# Fitting a nanobody to single-stranded DNA-binding protein

How do you cover an exposed hydrophobic patch when it is surrounded by charges? This site on the single-stranded DNA-binding protein of Gammaproteobacteria posed that problem. Its strands displayed phenylalanine, isoleucine and methionine among arginines, lysines and acidic residues, whose charges are costly to take out of water without a partner.

The target sequence: MAGINKVIIVGRLGNDPELRTMPNGDSVAKISVATSTEWTDKVSGDKKQATEWHSIIAFRNLADIIGKYLKKGSQVYVEGKLRTRKWQAQDGTDRWTTEIIATG

The starting binder, a 119-residue nanobody: QVQLAETGGGLVQPGGARTLSCAASESISDLYVMGWYRQAPGKPRELVAEIDILGNKKYGDSLKGRFTISRDNAANTVNLQMNNLAPEDTALYYCNALLWGGDDFPDYWGQGTQVTVSS

The two are predicted to dock like this:
């Protein structure tokens, strides 16, 4: 079934970008971006908060921009595609990691 | 750990064509970038072609138009179609893969497959 795979995130970096260089000299960057939701608990009246962390991978020009302009705490707007990869934990159970591959 | 195996090398006449294949021990859909590099004796290793996880392709400057990189997800290979080969294309061709693993960003390389273009 065809569908749309588009992610739009506005959030803040939890750490400075991780930068690496490909063998051809192009850049790769990884950032961890937090988005938060707040609400008031109906029972207690307390303010509650949930934070979701997004792992974002960027290549080439986008990676250069990330490395040049972003640091821990920076607010960022990211468009990308979700990718989920499977890996096996030490106890033999299947685990899944979801990442955003930045397109802009 | 990703293991890469190249096939398809050998002796080719000038003007000929050849397809190199790189098989990976992990699903190629999980690898951020896969590509082909080559190294002729006495020369630095150079990019031939690469394809990223989004499908974007990049080719070496001197190779435009003659070489095509593609993924074959069913075979779990990344293939390099080489056309109109010339003696200057003689080199050891290496498959390369990149995967970001936590704090590590290891480069994975195959052992290489020789392509020799001789008149």
């Amino acid at each position: 079934m065809a569908g749309i795979n588009k992610v739009i995130i506005v959030g803040r970096l939890g750490n400075d970008p991780e930068l690496r260089t490909m063998p051809n000299g192009d850049s790769v960057a990884k950032i961890s971006v937090a988005t938060s939701t707040e609400w008031t608990d109906k029972v207690s009246g307390d303010k509650k908060q949930a934070t979701e962390w997004h792992s974002i991978i960027a290549f080439r020009n986008l990676a250069d921009i990330i490395g040049k302009y972003l640091k821990k705490g920076s607010q960022v707007y990211v468009e990308g595609k979700l990718r989920t990869r499977k890996w096996q934990a030490q106890d033999g159970t299947d685990r899944w990691t979801t990442e955003i591959i930045a397109t802009g | 750990q990703v293991q890469l195996a190249e096939t398809g090398g050998g002796l080719v006449q000038p003007g000929g064509a050849r397809t190199l294949s790189c098989a990976a021990s992990e699903s190629i859909s999980d690898l951020y970038v896969m590509g082909w590099y080559r190294q002729a004796p006495g020369k630095p290793r150079e990019l031939v072609a690469e394809i990223d996880i989004l499908g974007n392709k990049k080719y070496g400057d001197s190779l435009k138009g003659r070489f095509t990189i593609s993924r074959d997800n069913a075979a779990n290979t990344v293939n390099l179609q080489m056309n109109n080969l010339a003696p200057e294309d003689t080199a050891l061709y290496y498959c390369n893969a990149l995967l970001w693993g936590g704090d590590d960003f290891p480069d994975y390389w195959g052992q290489g497959t020789q392509v020799t273009v001789s008149s």

All structures and binding effects here were model predictions, and experiments might show something different. Each mutant was built on the best design so far, called the parent, and compared with it. Mutations were always in the binder, and numbering runs sequentially along each chain rather than by an antibody scheme.

## Asp52Glu and Phe105Leu

The Asp52Glu/Phe105Leu mutant's predicted grip on the target was about as tight as before. In CDR2, Glu52 kept aspartate's salt bridge to target Arg60 and also reached target Phe59. In CDR3, Leu105 lay against target Arg20 and Val28, as phenylalanine had. Binder Leu98, however, lost touch with target Met22 and Pro23, so gains and losses may have cancelled. The starting design remained the parent.

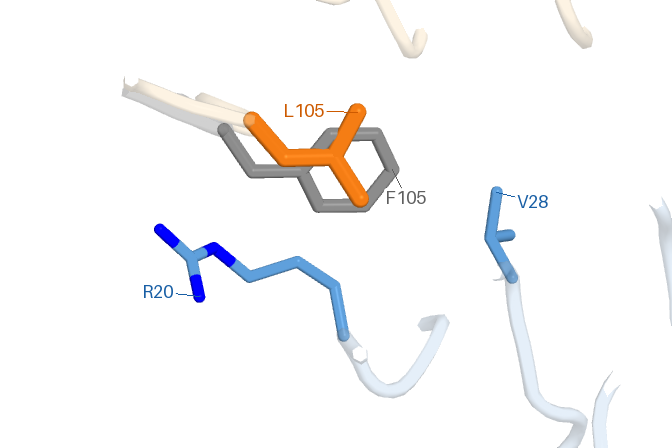
Phe105Leu beside target Arg20 and Val28, with the old side chain gray, the new one orange and target residues blue. In every panel, a dashed line is a polar contact in that particular model; the text counts only contacts that most of the models share.

## Asp52Glu and Asp107Ser

With Asp52Glu and Asp107Ser included, the binder was predicted to outbind the parent. Glutamate's extra methylene again let it touch target Phe59 while pairing with Arg60. Position 107, in CDR3, only grazed target Pro23 before and after, and binder Asp30 lost its salt bridge to target Arg83. The longer acid plausibly helped, though neither mutation was tested alone. Both were carried forward.

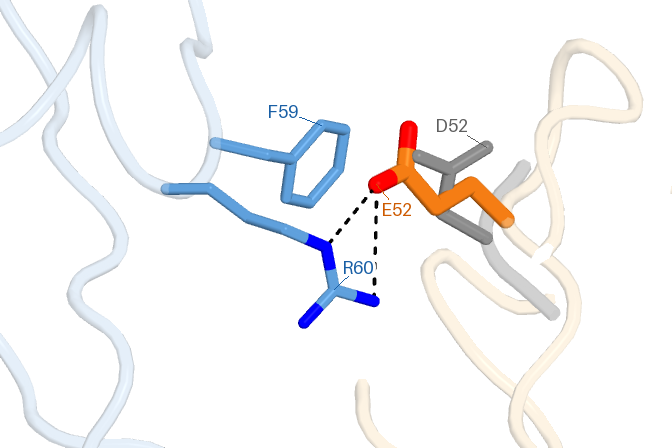
Asp52Glu with target Phe59 and Arg60.

## Ile53Met and Leu99Tyr

Introduced into the parent, Ile53Met and Leu99Tyr produced essentially no net change in computed binding. Met53 in CDR2 retained isoleucine's contacts with target Arg83 and Ile101 but gave up Phe59. In CDR3, Tyr99 only brushed target Arg85, where leucine had rested. These losses were apparently tolerable, but neither mutation was kept.

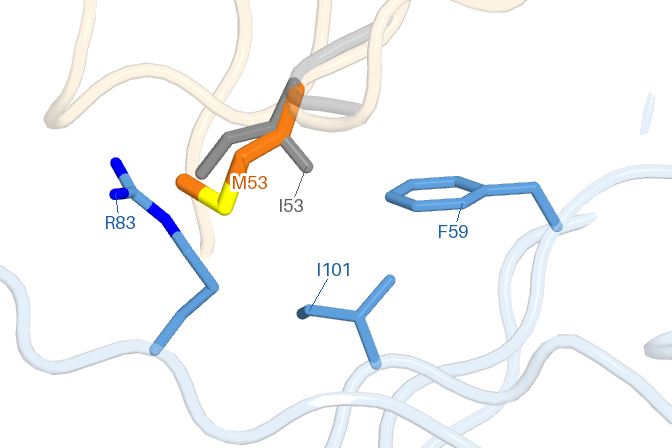
Ile53Met with target Phe59, Arg83 and Ile101.

## Asp30Trp, Val33Trp and Lys58Trp

Against the target, Asp30Trp, Val33Trp and Lys58Trp made for a far worse predicted binder. In the parent's CDR1, Asp30 had touched target Arg85 and Val33 had met target Met22 and Phe59, while Lys58 in CDR2 paired with target Asp26. The mutant could not be placed reliably, leaving its contacts unknown. So much added bulk may simply not have fitted, and the parent stayed.

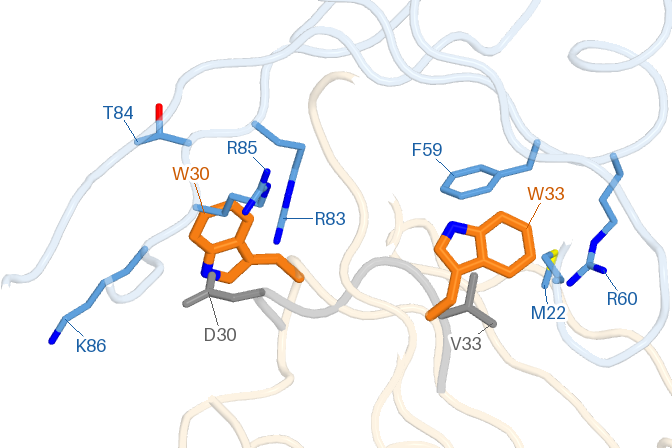
Asp30Trp and Val33Trp laid onto the parent's pose, near target Met22, Phe59 and Arg85.

## Tyr32Glu, Ile53Val and Leu99Met

Against the parent, the Tyr32Glu/Ile53Val/Leu99Met mutant won on predicted affinity. Tyr32 in CDR1 had covered target Ile57 and Phe59 and hydrogen-bonded to Arg85 and Glu99. Glutamate still touched Phe59 and formed salt bridges with target Arg83 and Arg85, perhaps outweighing repulsion from nearby Glu99.

Val53 preserved isoleucine's contacts, and position 99 moved from target Arg85 to Trp87. Backbone hydrogen bonds also appeared between binder Asp30 and target Arg83, and between binder Gly102 and target Lys30. The credit could not be divided, and all three mutations entered the new parent.

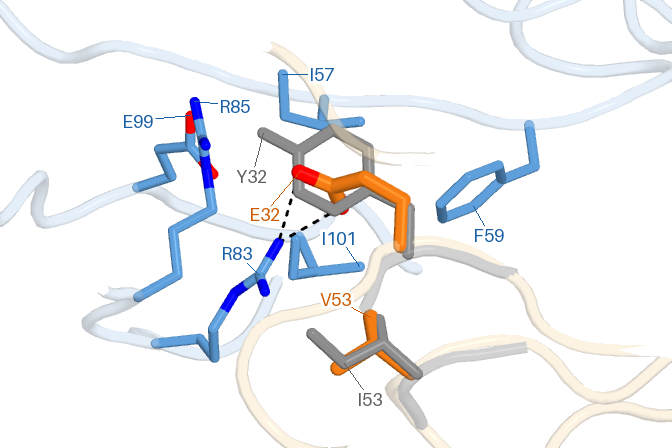
Tyr32Glu and Ile53Val with target Phe59, Arg83, Arg85, Glu99 and Ile101.

## Glu32Asn, Leu98Trp and Gly102Ile

The modelled grip of the Glu32Asn/Leu98Trp/Gly102Ile mutant was far looser than before. Neutral Asn32 stayed on target Phe59 but lost the arginine salt bridges. In CDR3, Trp98 kept target Met22 and traded Pro23 for Val28, while Ile102 met target Trp87 and lost glycine's backbone bond to target Lys30. The new hydrophobic contacts probably could not repay the polar ones, and the mutant was dropped.

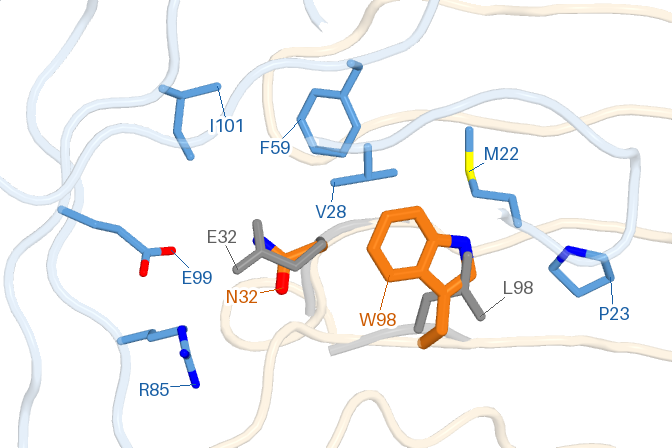
Glu32Asn and Leu98Trp with target Met22, Pro23, Val28, Phe59 and Arg85.

## Asp30Asn and Glu52Asp

Carrying Asp30Asn and Glu52Asp, the binder was expected to underperform the parent by a wide margin. Asn30 remained against target Arg85 but lost aspartate's hydrogen bonds to Arg83 and Lys86. The shorter Asp52 still paired with target Arg60 but no longer reached Phe59. Either change could have contributed, and neither was retained.

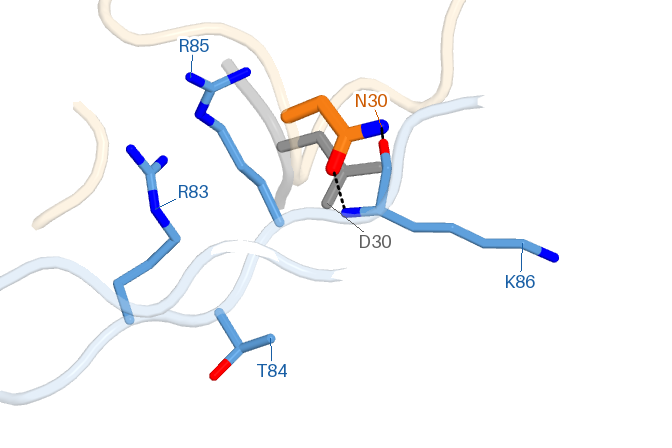
Asp30Asn beside the target strand from Arg83 to Lys86.

## Leu98Pro and Phe105Tyr

Introducing Leu98Pro and Phe105Tyr produced a large loss in predicted binding. Leu98 had rested on target Met22 and Pro23, and Phe105 on target Arg20 and Val28, but no trustworthy arrangement emerged for the mutant. Proline restricts the backbone and lacks an amide hydrogen, so it may have distorted CDR3, although tyrosine could not be cleared of blame. The parent was unchanged.

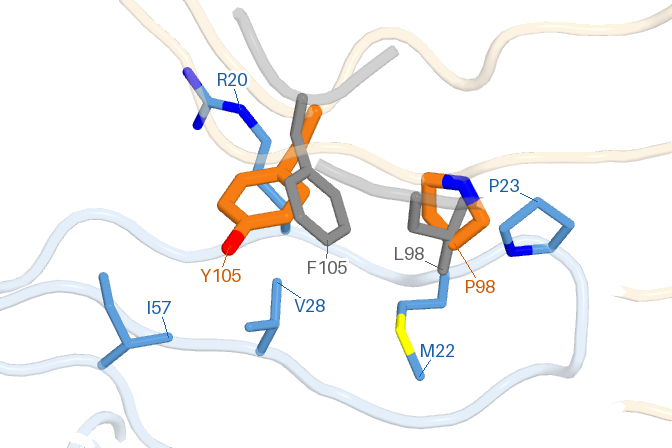
Leu98Pro and Phe105Tyr with target Arg20, Met22, Pro23 and Val28.

## Glu50Phe, Leu54Lys and Gly101Asp

Glu50Phe, Leu54Lys and Gly101Asp made for a much poorer binder in the predictions, with no dependable pose. In CDR2, Glu50 had hydrogen-bonded to target Asn24 and paired with Arg60, which phenylalanine cannot do. Leu54 had lain against target Lys81 and Ile101, where another lysine might be repelled. Gly101 in CDR3 had merely skimmed target Trp87. All three mutations were discarded.

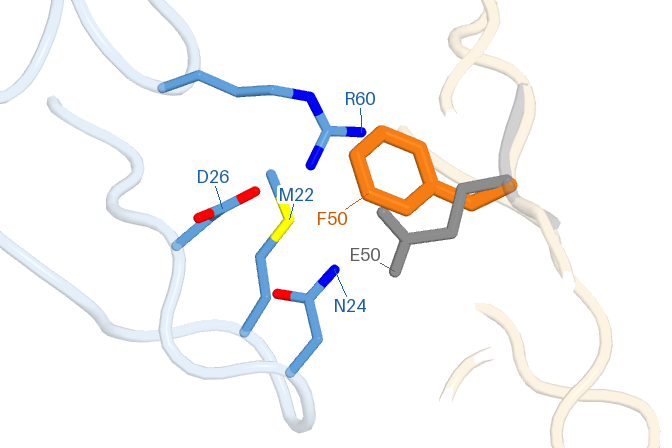
Glu50Phe laid onto the parent's pose, near target Asn24, Asp26 and Arg60.

## Val53Tyr and Leu54Trp

Against the parent, the Val53Tyr/Leu54Trp mutant lost heavily on computed affinity. Tyr53 kept target Arg83 but surrendered valine's contacts with Phe59 and Ile101, whereas Trp54 met target Lys81 and Ile101 as leucine had. Adjacent aromatic rings may have been too large to settle onto this patch. The parent stood.

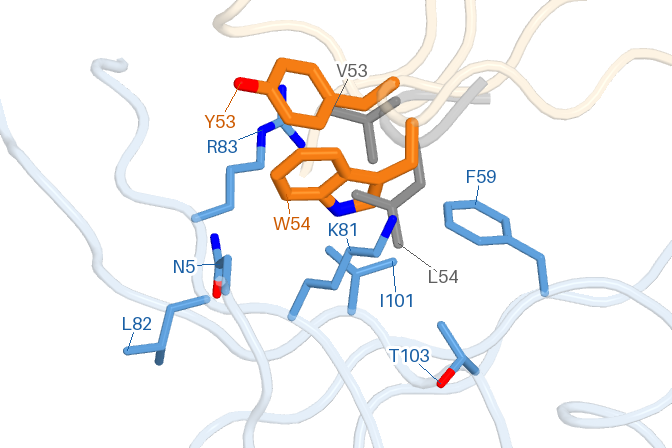
Val53Tyr and Leu54Trp with target Phe59, Lys81, Arg83 and Ile101.

## Asn96Tyr and Leu98Tyr

The Asn96Tyr/Leu98Tyr mutant's predicted hold was much looser than the parent's. Tyr96 in CDR3 leaned on target Pro23, which asparagine had scarcely reached, but Tyr98 left target Met22 and Pro23 for Val28. The backbone bonds from binder Asp30 to target Arg83 and from binder Gly102 to target Lys30 also disappeared, suggesting that the rings disturbed the loops' seating. Neither was kept.

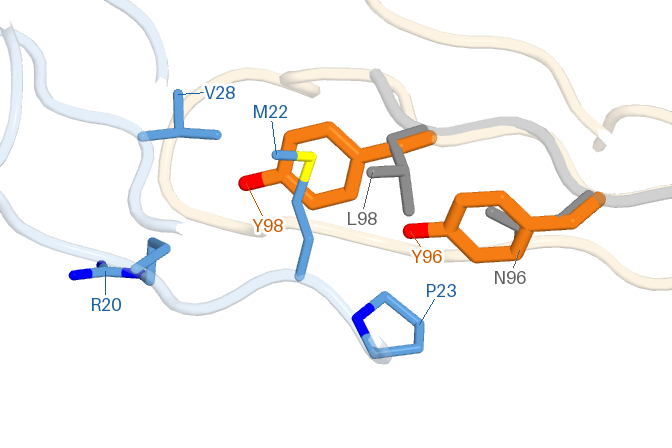
Asn96Tyr and Leu98Tyr with target Met22, Pro23 and Val28.

## Asp30Asn

With Asp30Asn alone, the binder was predicted to underperform the parent. The amide kept its contact with target Arg85 and its hydrogen bond to the Lys86 backbone, but the backbone bond to Arg83 went, as did some CDR3 contacts. A negative charge probably suited this basic strand better, and Asp30 stayed. The loss was smaller than when Glu52Asp accompanied it, implying that shortening Glu52 had carried its own cost.

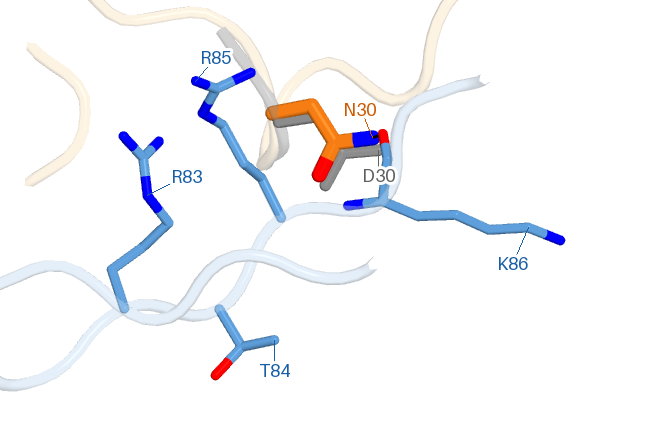
Asp30Asn with target Arg83, Thr84, Arg85 and Lys86.

## Phe105Leu

Introduced alone, Phe105Leu produced a gain in predicted binding. Leucine touched target Arg20 and Val28 just as phenylalanine had. Elsewhere, binder Trp100 exchanged target Val28 for Arg85, binder Glu32 lost its salt bridge to that arginine, and binder Leu98 left target Pro23. These contacts did not clearly explain the gain. The mutation was carried forward, although it had brought no benefit alongside Asp52Glu in the starting design, a hint that context mattered.

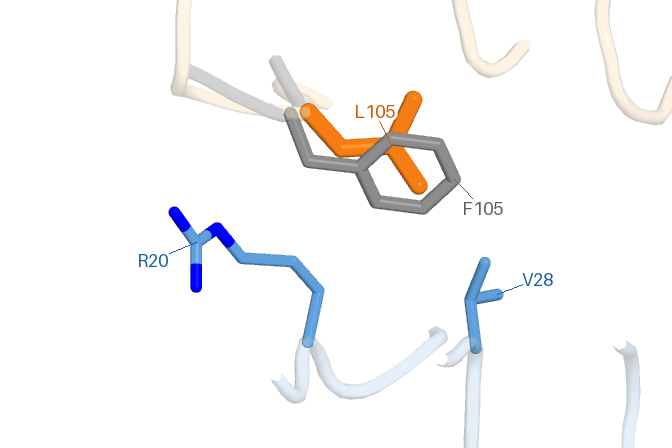
Phe105Leu with target Arg20 and Val28.

## Val53Ala

Against the target, Val53Ala made for a far worse modelled binder. Alanine still touched target Arg83 but fell short of Phe59 and Ile101, probably leaving hydrophobic surface poorly covered. The tolerated methionine had kept Ile101, while tyrosine, like alanine, had lost it, so reaching that residue may have mattered most. Valine was retained.

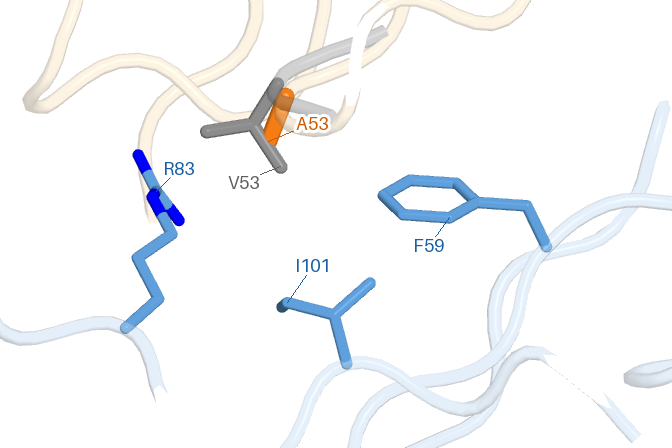
Val53Ala with target Phe59, Arg83 and Ile101.

## Glu32Met and Val33Ile

Compared with the parent, the Glu32Met/Val33Ile mutant lost badly on predicted affinity. Both positions stayed on target Phe59, with Met32 adding target Ile57 and Ile33 adding target Met22. However, the salt bridge to target Arg83 vanished, and binder Val53 slipped off Phe59. Extra hydrophobic contact seemed a poor exchange, and the mutant was set aside.

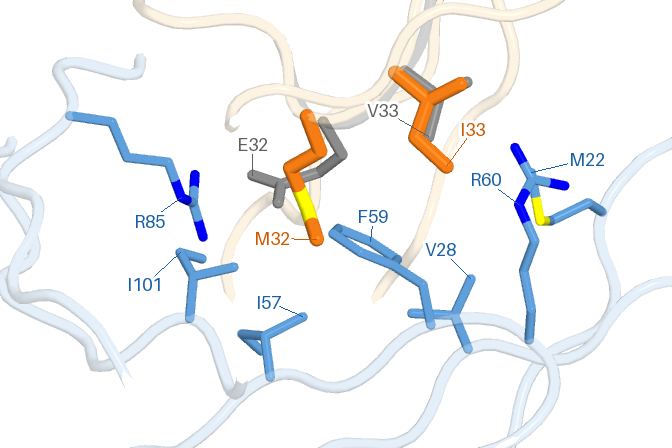
Glu32Met and Val33Ile with target Met22, Ile57 and Phe59.

## Leu54Ser and Asp104Ile

The computed grip of the Leu54Ser/Asp104Ile mutant was far weaker than before. Small, polar Ser54 hardly reached target Lys81 and Ile101, which leucine had covered. Position 104 in CDR3 only grazed target Arg20 either way. Lost packing was the visible explanation, though removing a negative charge near an arginine might also have hurt. Neither mutation advanced.

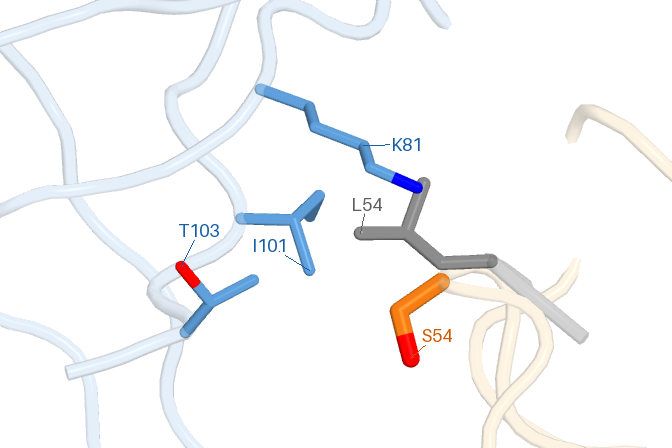
Leu54Ser with target Lys81, Ile101 and Thr103.

## Ser29Asp, Glu32Asp and Leu98Asp

With Ser29Asp, Glu32Asp and Leu98Asp included, the binder was expected to fall far behind the parent, and its placement was uncertain. Ser29 in CDR1 had only brushed target Arg83, while Glu32 had paired with it and Leu98 had covered target Met22. Aspartate may have been too short at position 32 or too polar at 98. The parent was kept.

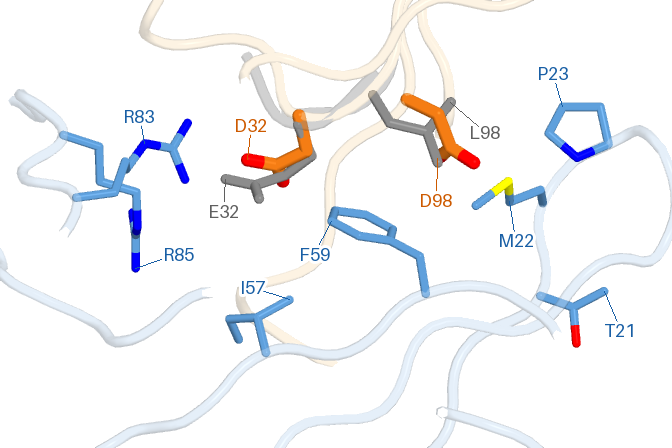
Glu32Asp and Leu98Asp laid onto the parent's pose, near target Met22, Phe59, Arg83 and Arg85.

## The resulting design

The best design overall carried Tyr32Glu, Asp52Glu, Ile53Val, Leu99Met, Phe105Leu and Asp107Ser. It was predicted to bind far better than the starting nanobody, with a confidently modelled interface.

Its sequence: QVQLAETGGGLVQPGGARTLSCAASESISDLEVMGWYRQAPGKPRELVAEIEVLGNKKYGDSLKGRFTISRDNAANTVNLQMNNLAPEDTALYYCNALMWGGDDLPSYWGQGTQVTVSS

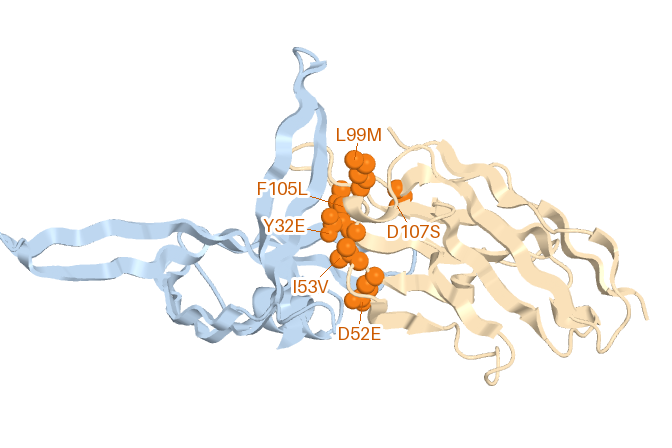
The final complex, with the target pale blue, the binder pale orange and side chains that differ from the start as orange spheres.

## What this target wants from a binder

The predictions favored medium-sized aliphatic side chains over the hydrophobic surface. Binder Val53 on target Phe59 and Ile101, and binder Leu105 on target Arg20 and Val28, were each supported by a single mutation. Binder Val33 on target Phe59, Leu54 on target Lys81 and Ile101, and Leu98 on target Met22 fitted the pattern, though their evidence came from combined mutations.

Around these, the predictions favored acids with suitable reach: binder Asp30 beside target Lys86, Glu32 paired with target Arg83, and Glu50 and Glu52 with target Arg60. Binder Lys58 supplied the opposite charge for target Asp26. Binder Trp100 and framework residues Tyr37, Leu47 and Trp109 also lined the interface but were never varied.

The changes to avoid, judging from the predicted losses, were shrinking positions 53 or 54, neutralizing or shortening the interface acids, and combinations that crowded in large aromatics or replaced Leu98. Simply adding negative charge was not enough either. The favored binder put its acids within reach of basic partners and kept the hydrophobic surface between them covered.